# Antibody Fv replacements against a four helix bundle protein

The target is a four helix bundle protein from Candidatus Magasanikbacteria.

Target sequence: MDILQKPLMQRADQLAHAVYDILPSFPAEEKFGIVSQIRRAVISIPSNIIEGYARTKSGTFVYHLEVSYGSLMELKYQLFFSCKRGYISALEYQRCWNLMDEVGRMLWKSIDTMKSKRT

Starting Fv, numbered sequentially along each chain: VH: QVQLQQSGPGLVKPSQTLSLTCTVAGGSSSLKNSEFSWIRQPAGKGLEWIGRISDTGLADYNPSLKSRVTISVDTSKNQFSLRLSSVTAEDTAVYYCARRLILLTPSERNPYVWGKGTTVTVSS VL: AIRMTQSPSSLSASVGDRVTITCQASQDIFPLLNWYQQKPGKAPKLLIYVAFILQTGVPSRFSGSGFGTDFTFTISSLQPEDIATYYCQQNFFIPWTFGQGTKLEIK

Backbone model:
Amino acid sequence: MDILQKPLMQRADQLAHAVYDILPSFPAEEKFGIVSQIRRAVISIPSNIIEGYARTKSGTFVYHLEVSYGSLMELKYQLFFSCKRGYISALEYQRCWNLMDEVGRMLWKSIDTMKSKRT
Amino acid sequence: QVQLQQSGPGLVKPSQTLSLTCTVAGGSSSLKNSEFSWIRQPAGKGLEWIGRISDTGLADYNPSLKSRVTISVDTSKNQFSLRLSSVTAEDTAVYYCARRLILLTPSERNPYVWGKGTTVTVSS
Amino acid sequence: AIRMTQSPSSLSASVGDRVTITCQASQDIFPLLNWYQQKPGKAPKLLIYVAFILQTGVPSRFSGSGFGTDFTFTISSLQPEDIATYYCQQNFFIPWTFGQGTKLEIK
Repeated sequence: MDILQKPLMQRADQLAHAVYDILPSFPAEEKFGIVSQIRRAVISIPSNIIEGYARTKSGTFVYHLEVSYGSLMELKYQLFFSCKRGYISALEYQRCWNLMDEVGRMLWKSIDTMKSKRT
Repeated sequence: QVQLQQSGPGLVKPSQTLSLTCTVAGGSSSLKNSEFSWIRQPAGKGLEWIGRISDTGLADYNPSLKSRVTISVDTSKNQFSLRLSSVTAEDTAVYYCARRLILLTPSERNPYVWGKGTTVTVSS
Repeated sequence: AIRMTQSPSSLSASVGDRVTITCQASQDIFPLLNWYQQKPGKAPKLLIYVAFILQTGVPSRFSGSGFGTDFTFTISSLQPEDIATYYCQQNFFIPWTFGQGTKLEIK
């Protein structure tokens, strides 16, 4: 099984690591605030992609990809807010944005393809 | 050091398809973790983004051109290509290819690279 | 599409002058803005990305700043080789868009 070698998983993994790398720089008062929310959203993305791949025969694949996509949208807002607050640098935001954009495009294409090819 | 080598015809007749190729030279993984764009500039005018494609083949296009444009990547040749169908005199421009690294770090020497441009004239 | 408006459209200055060019985005693009230099007959050359980070090999007299919708590009001491047209470009949301350009001339 090569789920971790699929391009979507590789980008989602890169995103998760990039986001985790910036979290220590957030203010201590956010530890149980936005940092907690960001951790949950970003881990949910690859976790639901894996869940979807593991269940392709059960017909829930698209559902799990849609959960990943929803978590990605949450993460986009949370990082947007964090950048406006000055919690993350411009370089950190650009790197995370590039990865979120790529993962979002891949998820959207996969969802659209699966919905048009139900078997 | 990464360089972009552009190729393709400089003269195209109206209603034909413009076809341009950009070859990535240098660097052992020059296509990996990269996004490739096509940009054009009519003489004496500004720059227009045509579209992009990632190293995984995922493409996006400027809505103004979407019905006529296709961008593709060939990882075996380290190339990406532009096809613009049904050209008119309004498509006369210098066409540039560009690569950016998706993963930006302070240690990147050249995260953004542009080709030298190809002048394309659409004329009968 | 996000409109990028540069000011001024053209500028004439003397060697040694401080030159300032502004770029305004029609919506918040955070720091996701590039500055390019284009000399006649040449491809655009990236000078600054992420609003303020200098590309490798770019002289320190070039600088950028801004966040949100309002961005500034500065040449601290103009040199003869800085004759060019300068463009801002947002890379927040597709289609990526460029400012109309600022043509810089030296007296």

All structures and binding outcomes here are computed predictions, with no affinity measurements behind them.

## Mutant 1

With heavy Asn33 to Asp and heavy Leu104 to Ile, predicted binding is improved. In CDR-H1, Asp33 turns a hydrogen bond with target Arg11 into a salt bridge and adds a hydrogen bond to target Gln14. In CDR-H3, Ile104 keeps target Leu91 but loses Gln94. The charge pairing is a plausible cause, though neither replacement is tested alone. Both are carried forward.

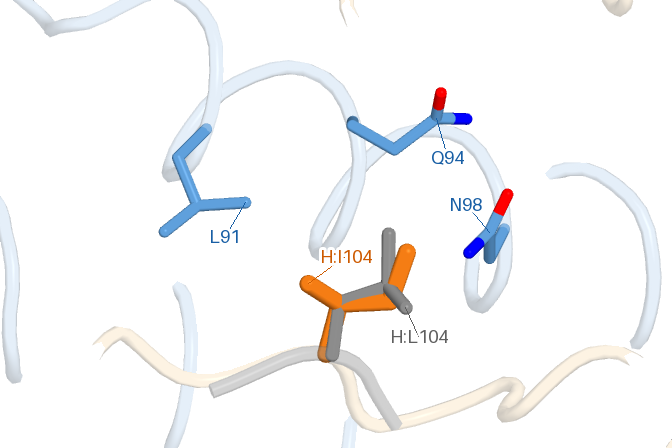
Heavy Leu104 to Ile, with the old side chain gray, the new one orange, and target Leu91, Gln94 and Asn98 blue. Dashes in these pictures mark polar contacts in a single prediction; some don't hold up in repeat predictions, and the text doesn't count them.

## Mutant 2

Heavy Leu58 to Val with light Pro31 to Val gives weaker predicted binding than the best design so far. In CDR-H2, Val58 trades target Arg105 for Met106 and keeps Lys109. In CDR-L1, Val31 retains target Ala90 but loses Tyr93. Nearby polar contacts also shift, leaving the cause unclear. Neither is kept.

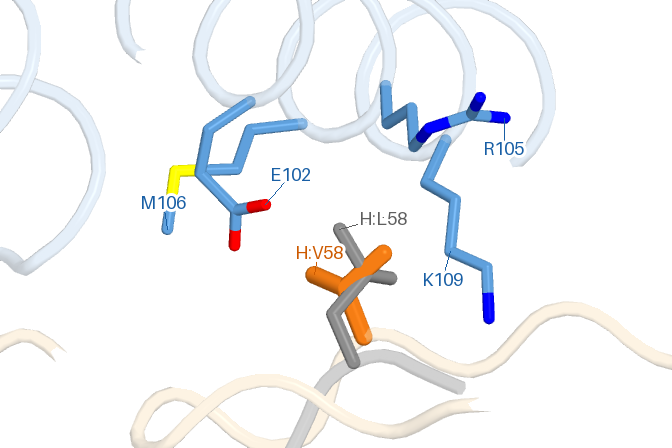
Heavy Leu58 to Val near target Glu102, Arg105, Met106 and Lys109.

## Mutant 3

Heavy Leu58 to Val alone is predicted to be very harmful. Leucine lies against target Arg105 and Lys109, whereas the shorter valine reaches only Arg105. Reduced cover of these long side chains may matter here, but hardly explains so large a drop. Leu58 stays.

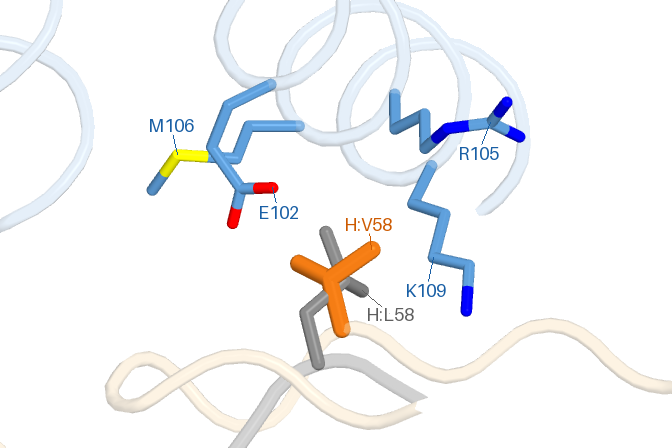
Heavy Leu58 to Val beside target Glu102, Arg105, Met106 and Lys109.

## Mutant 4

For light Asn91 to Gln and light Phe92 to Tyr, both in CDR-L3, the predicted effect is negative. Position 91 loses a faint contact with target Gln94 and still grazes Trp97. Tyr92 preserves the packing and backbone hydrogen bond with target Trp97. These small differences offer no clear explanation, and the pair is dropped.

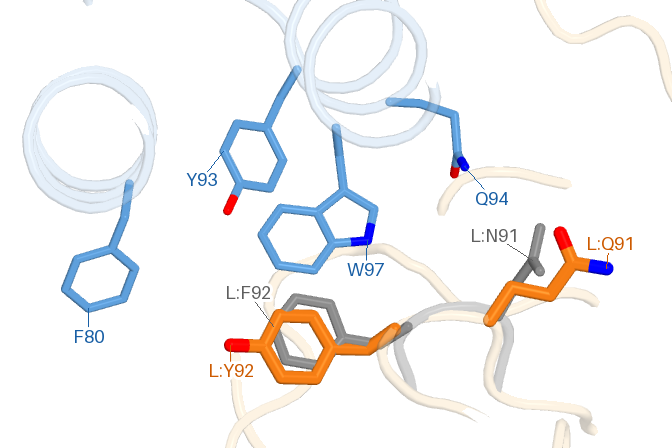
Light Asn91 to Gln and Phe92 to Tyr, with target Phe80, Tyr93, Gln94 and Trp97.

## Mutant 5

Combining light Phe30 to Val with light Phe92 to Tyr makes predicted binding stronger. Val30 keeps target Phe80 and Tyr93 and exchanges Lys84 for Cys83. Tyr92 holds target Trp97 and now also packs against and hydrogen bonds to Tyr93. The smaller valine may give the tyrosine room on this aromatic patch, but the credit cannot be divided. Both enter the best design so far.

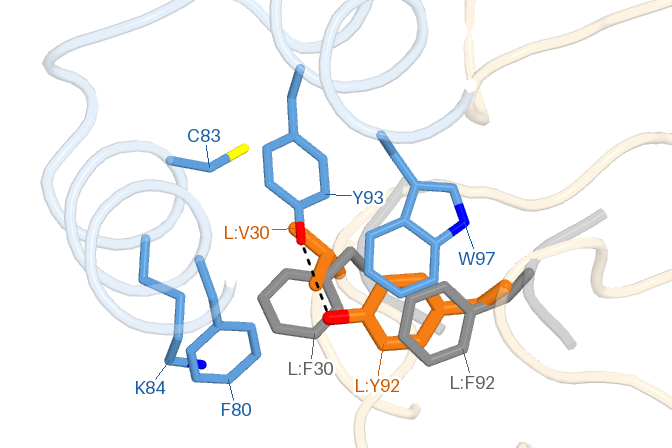
Light Phe30 to Val and Phe92 to Tyr, with target Phe80, Cys83, Lys84, Tyr93 and Trp97.

## Mutant 6

On this new background, heavy Leu58 to Val plus light Pro31 to Val is predicted to bind more weakly. Heavy Val58 loses its packing and backbone hydrogen bond with target Arg105, and light Val31 loses target Cys83. Light Tyr92 also lets go of target Tyr93. Contacts gained elsewhere apparently do not compensate, and both replacements are discarded.

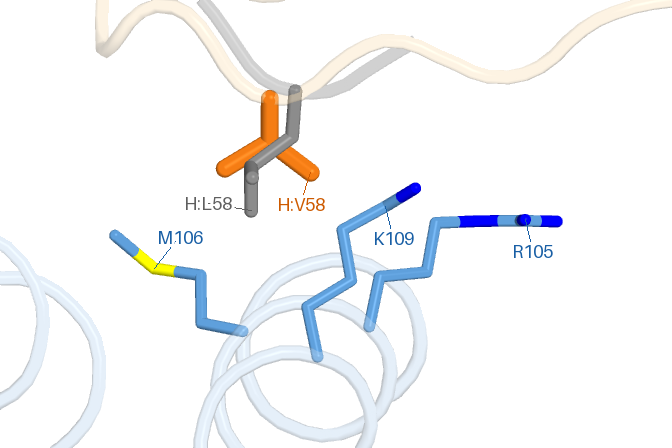
Heavy Leu58 to Val with target Arg105, Met106 and Lys109.

## Mutant 7

With heavy Arg100 to Ser and heavy Ile102 to Asn, predicted binding is sharply reduced. Both original CDR-H3 residues hydrogen bond to target Asn98, Ile102 through its backbone, and Ile102 also rests on target Asn98 and Leu99. Short polar side chains probably lack that reach and nonpolar surface, although the mutant cannot be placed reliably. The originals remain.

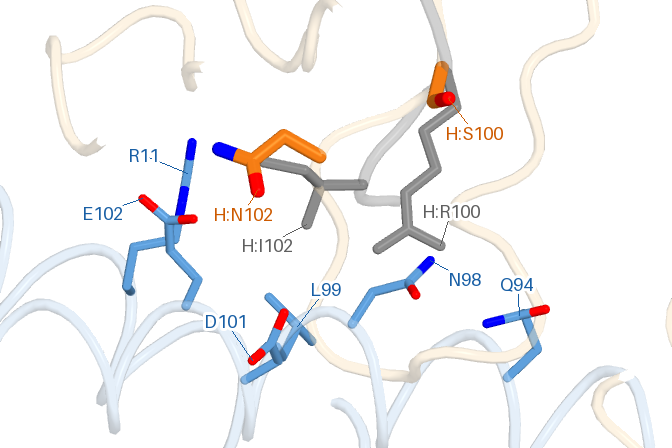
Heavy Arg100 to Ser and Ile102 to Asn, laid onto the earlier pose, with target Arg11, Gln94, Asn98, Leu99, Asp101 and Glu102.

## Mutant 8

Heavy Ile104 to Leu together with heavy Thr105 to Ala has a negative predicted effect. Leu104 adds target Arg95 to Leu91 and Gln94, but Ala105 loses threonine's light contacts with Leu91 and Arg95. Heavy Pro106 also leaves target Leu91, so the loop may sit less well overall. Neither is adopted.

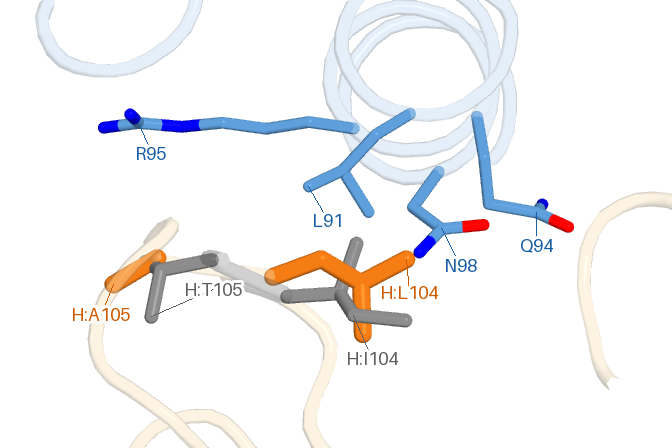
Heavy Ile104 to Leu and Thr105 to Ala, with target Leu91, Gln94, Arg95 and Asn98.

## Mutant 9

After heavy Ser54 to Glu and light Asp28 to Asn, predicted binding is much weaker. Heavy Ser54 hydrogen bonds to target Glu102, which a glutamate would likely repel. Light Asp28 touches target Phe80 and forms a salt bridge with Lys84, which neutral asparagine cannot do. Either could be responsible, and no dependable pose emerges. Both are rejected.

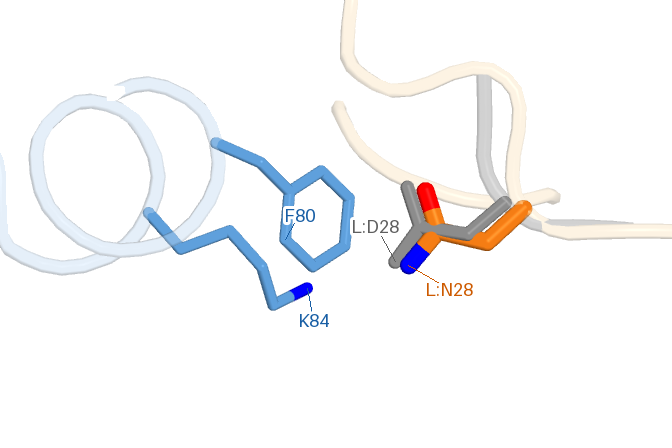
Light Asp28 to Asn, laid onto the earlier pose, with target Phe80 and Lys84.

## Mutant 10

Heavy Glu35 to Gln, in CDR-H1, is predicted to be helpful. The glutamate forms a salt bridge with target Arg105 but sits near the equally negative Asp101. Glutamine gives up the bridge and hydrogen bonds to target Glu102, while light Asn91 gains a hydrogen bond to target Gln94. A neutral amide seems to suit this mixed-charge patch by relieving repulsion. Gln35 joins the best design so far.

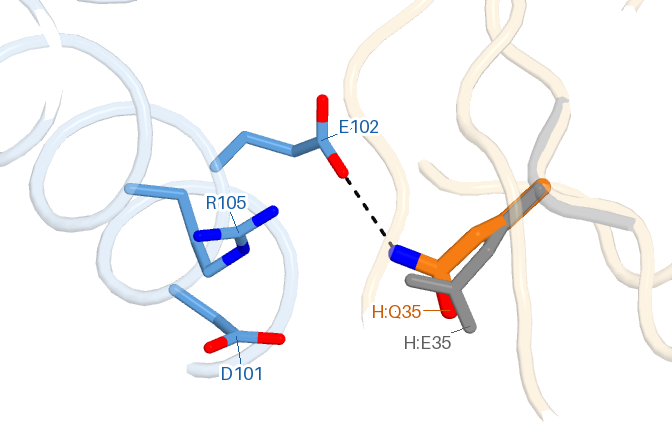
Heavy Glu35 to Gln with target Asp101, Glu102 and Arg105.

## Mutant 11

Pairing heavy Leu58 to Val with heavy Arg100 to Ser greatly reduces predicted binding. Val58 loses target Lys109. Ser100 loses the hydrogen bond to target Asn98 and makes no lasting contact, probably because it is too short. Both mutants carrying Ser100 fare badly, though neither isolates it. The pair is set aside.

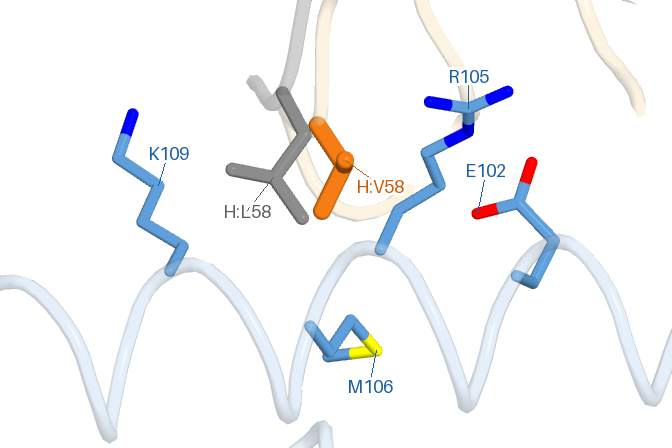
Heavy Leu58 to Val among target Glu102, Arg105, Met106 and Lys109.

## Mutant 12

The mutant with heavy Leu101 to Phe and light Leu32 to His is predicted to bind far more weakly. Heavy position 101 only brushes target Asn98 either way. Light His32 keeps target Tyr93 and Trp97 but loses Gln94, and neighboring light residues shed contacts too. A polar ring may fit here less well than leucine, although Phe101 could also disturb its loop. Both leucines stay.

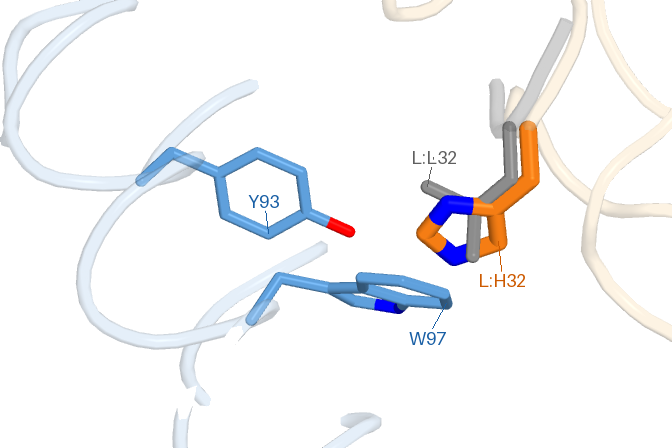
Light Leu32 to His, with the old binder laid onto the new pose, beside target Tyr93 and Trp97.

## Mutant 13

Light Val50 to Arg, in CDR-L2, has a strongly negative predicted effect. Valine sits against target Ala90 and Gln94, where a long, charged side chain probably lacks room and an acidic partner. The mutant's placement is too uncertain to confirm this. Val50 is retained.

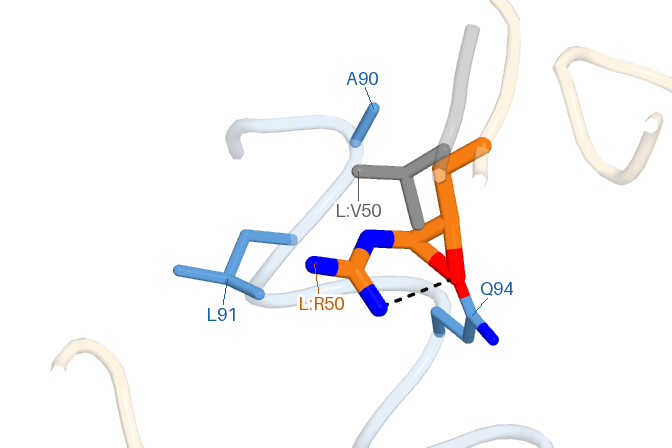
Light Val50 to Arg with target Ala90, Leu91 and Gln94.

## Mutant 14

Light Ile94 to Thr leaves predicted binding essentially unchanged. Neither side chain in this CDR-L3 position contacts the target consistently, which may explain the tolerance, even though heavy Asp60 loses its salt bridge to target Arg105. Ile94 stays.

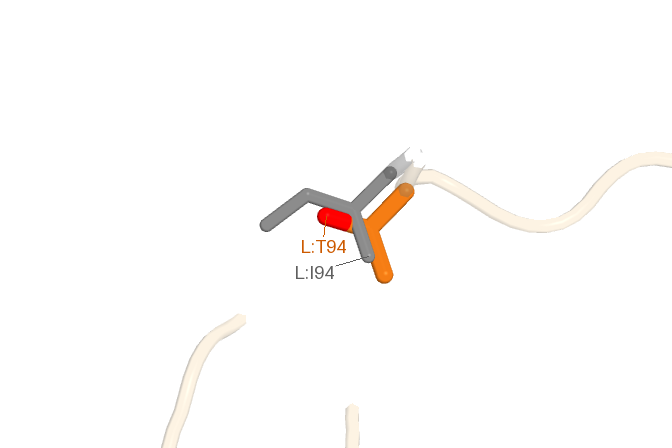
Light Ile94 to Thr, with no target residue close enough to be drawn.

## Mutant 15

Heavy Leu58 to Val, alone on the present background, is predicted to be harmless. Valine loses target Met106 but covers both Arg105 and Lys109, which no earlier Val58 mutant does. Its cost thus seems to depend on context, and the drop in mutant 11 now points toward heavy Ser100. Without a gain, Leu58 remains.

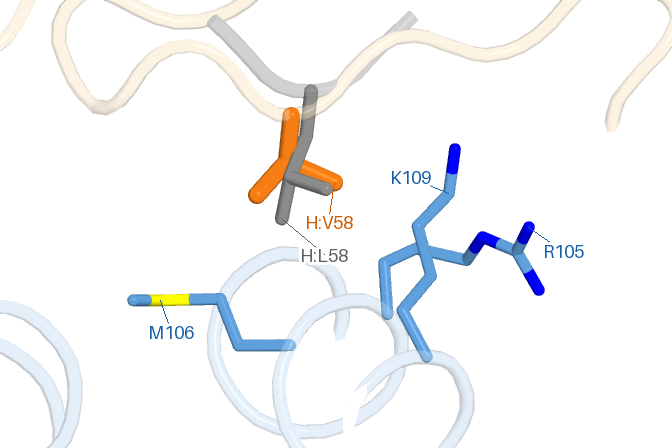
Heavy Leu58 to Val alongside target Arg105, Met106 and Lys109.

## Mutant 16

With light Pro31 to Val alone, predicted binding is about unchanged. Val31 keeps target Ala90 and loses Cys83, which light Val30 picks up, perhaps in compensation. Light Tyr92 loses its hydrogen bond to target Tyr93 at no evident cost. Pro31 is kept.

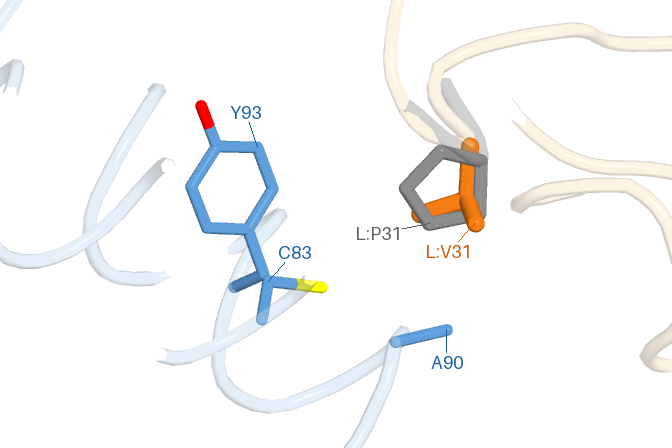
Light Pro31 to Val with target Cys83, Ala90 and Tyr93.

## The final design and what the target wants

Mutant 10 is the overall best, with a confidently modelled interface and much stronger predicted binding than the start. It carries heavy Asp33, Gln35 and Ile104, and light Val30 and Tyr92.

Final sequence: VH: QVQLQQSGPGLVKPSQTLSLTCTVAGGSSSLKDSQFSWIRQPAGKGLEWIGRISDTGLADYNPSLKSRVTISVDTSKNQFSLRLSSVTAEDTAVYYCARRLILITPSERNPYVWGKGTTVTVSS VL: AIRMTQSPSSLSASVGDRVTITCQASQDIVPLLNWYQQKPGKAPKLLIYVAFILQTGVPSRFSGSGFGTDFTFTISSLQPEDIATYYCQQNYFIPWTFGQGTKLEIK

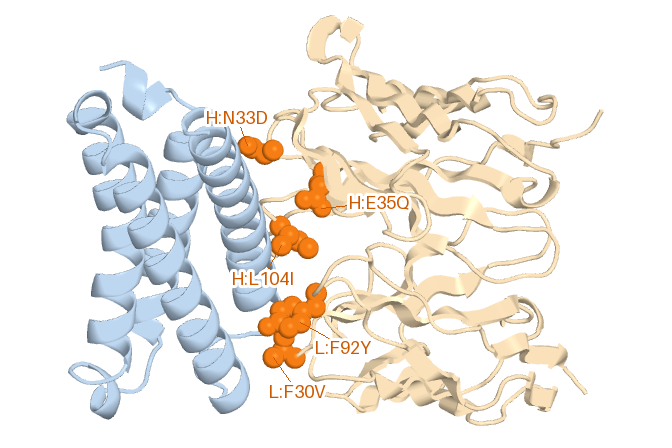
The final complex, with the target pale blue, the binder pale orange and side chains that differ from the start as orange spheres.

On the heavy chain, the predictions favor matched charges. Acids at 33 and 55 pair with target Arg11, Arg52 with target Asp101, and Asp60 with target Arg105, while neutral polar Gln35 and Ser54 face target Glu102. Arg100 reaches target Asn98, and nonpolar residues at 102 to 104 cover the stretch from target Leu91 to Leu99. Leucine is the safer choice at 58.

On the light chain, they favor compact nonpolar residues at 30, 32 and 50, against target Phe80, Ala90, Tyr93, Gln94 and Trp97. Tyr92, alongside Val30, spans target Tyr93 and Trp97, and Asp28 pairs with target Lys84. Light positions 31 and 94 tolerate the single replacements tried.

The clearest things to avoid are an acid at heavy 35 and arginine at light 50. On evidence from paired replacements, the predictions also disfavor short polar residues at heavy 100 and 102, glutamate at heavy 54, histidine at light 32 and losing the charge at light 28.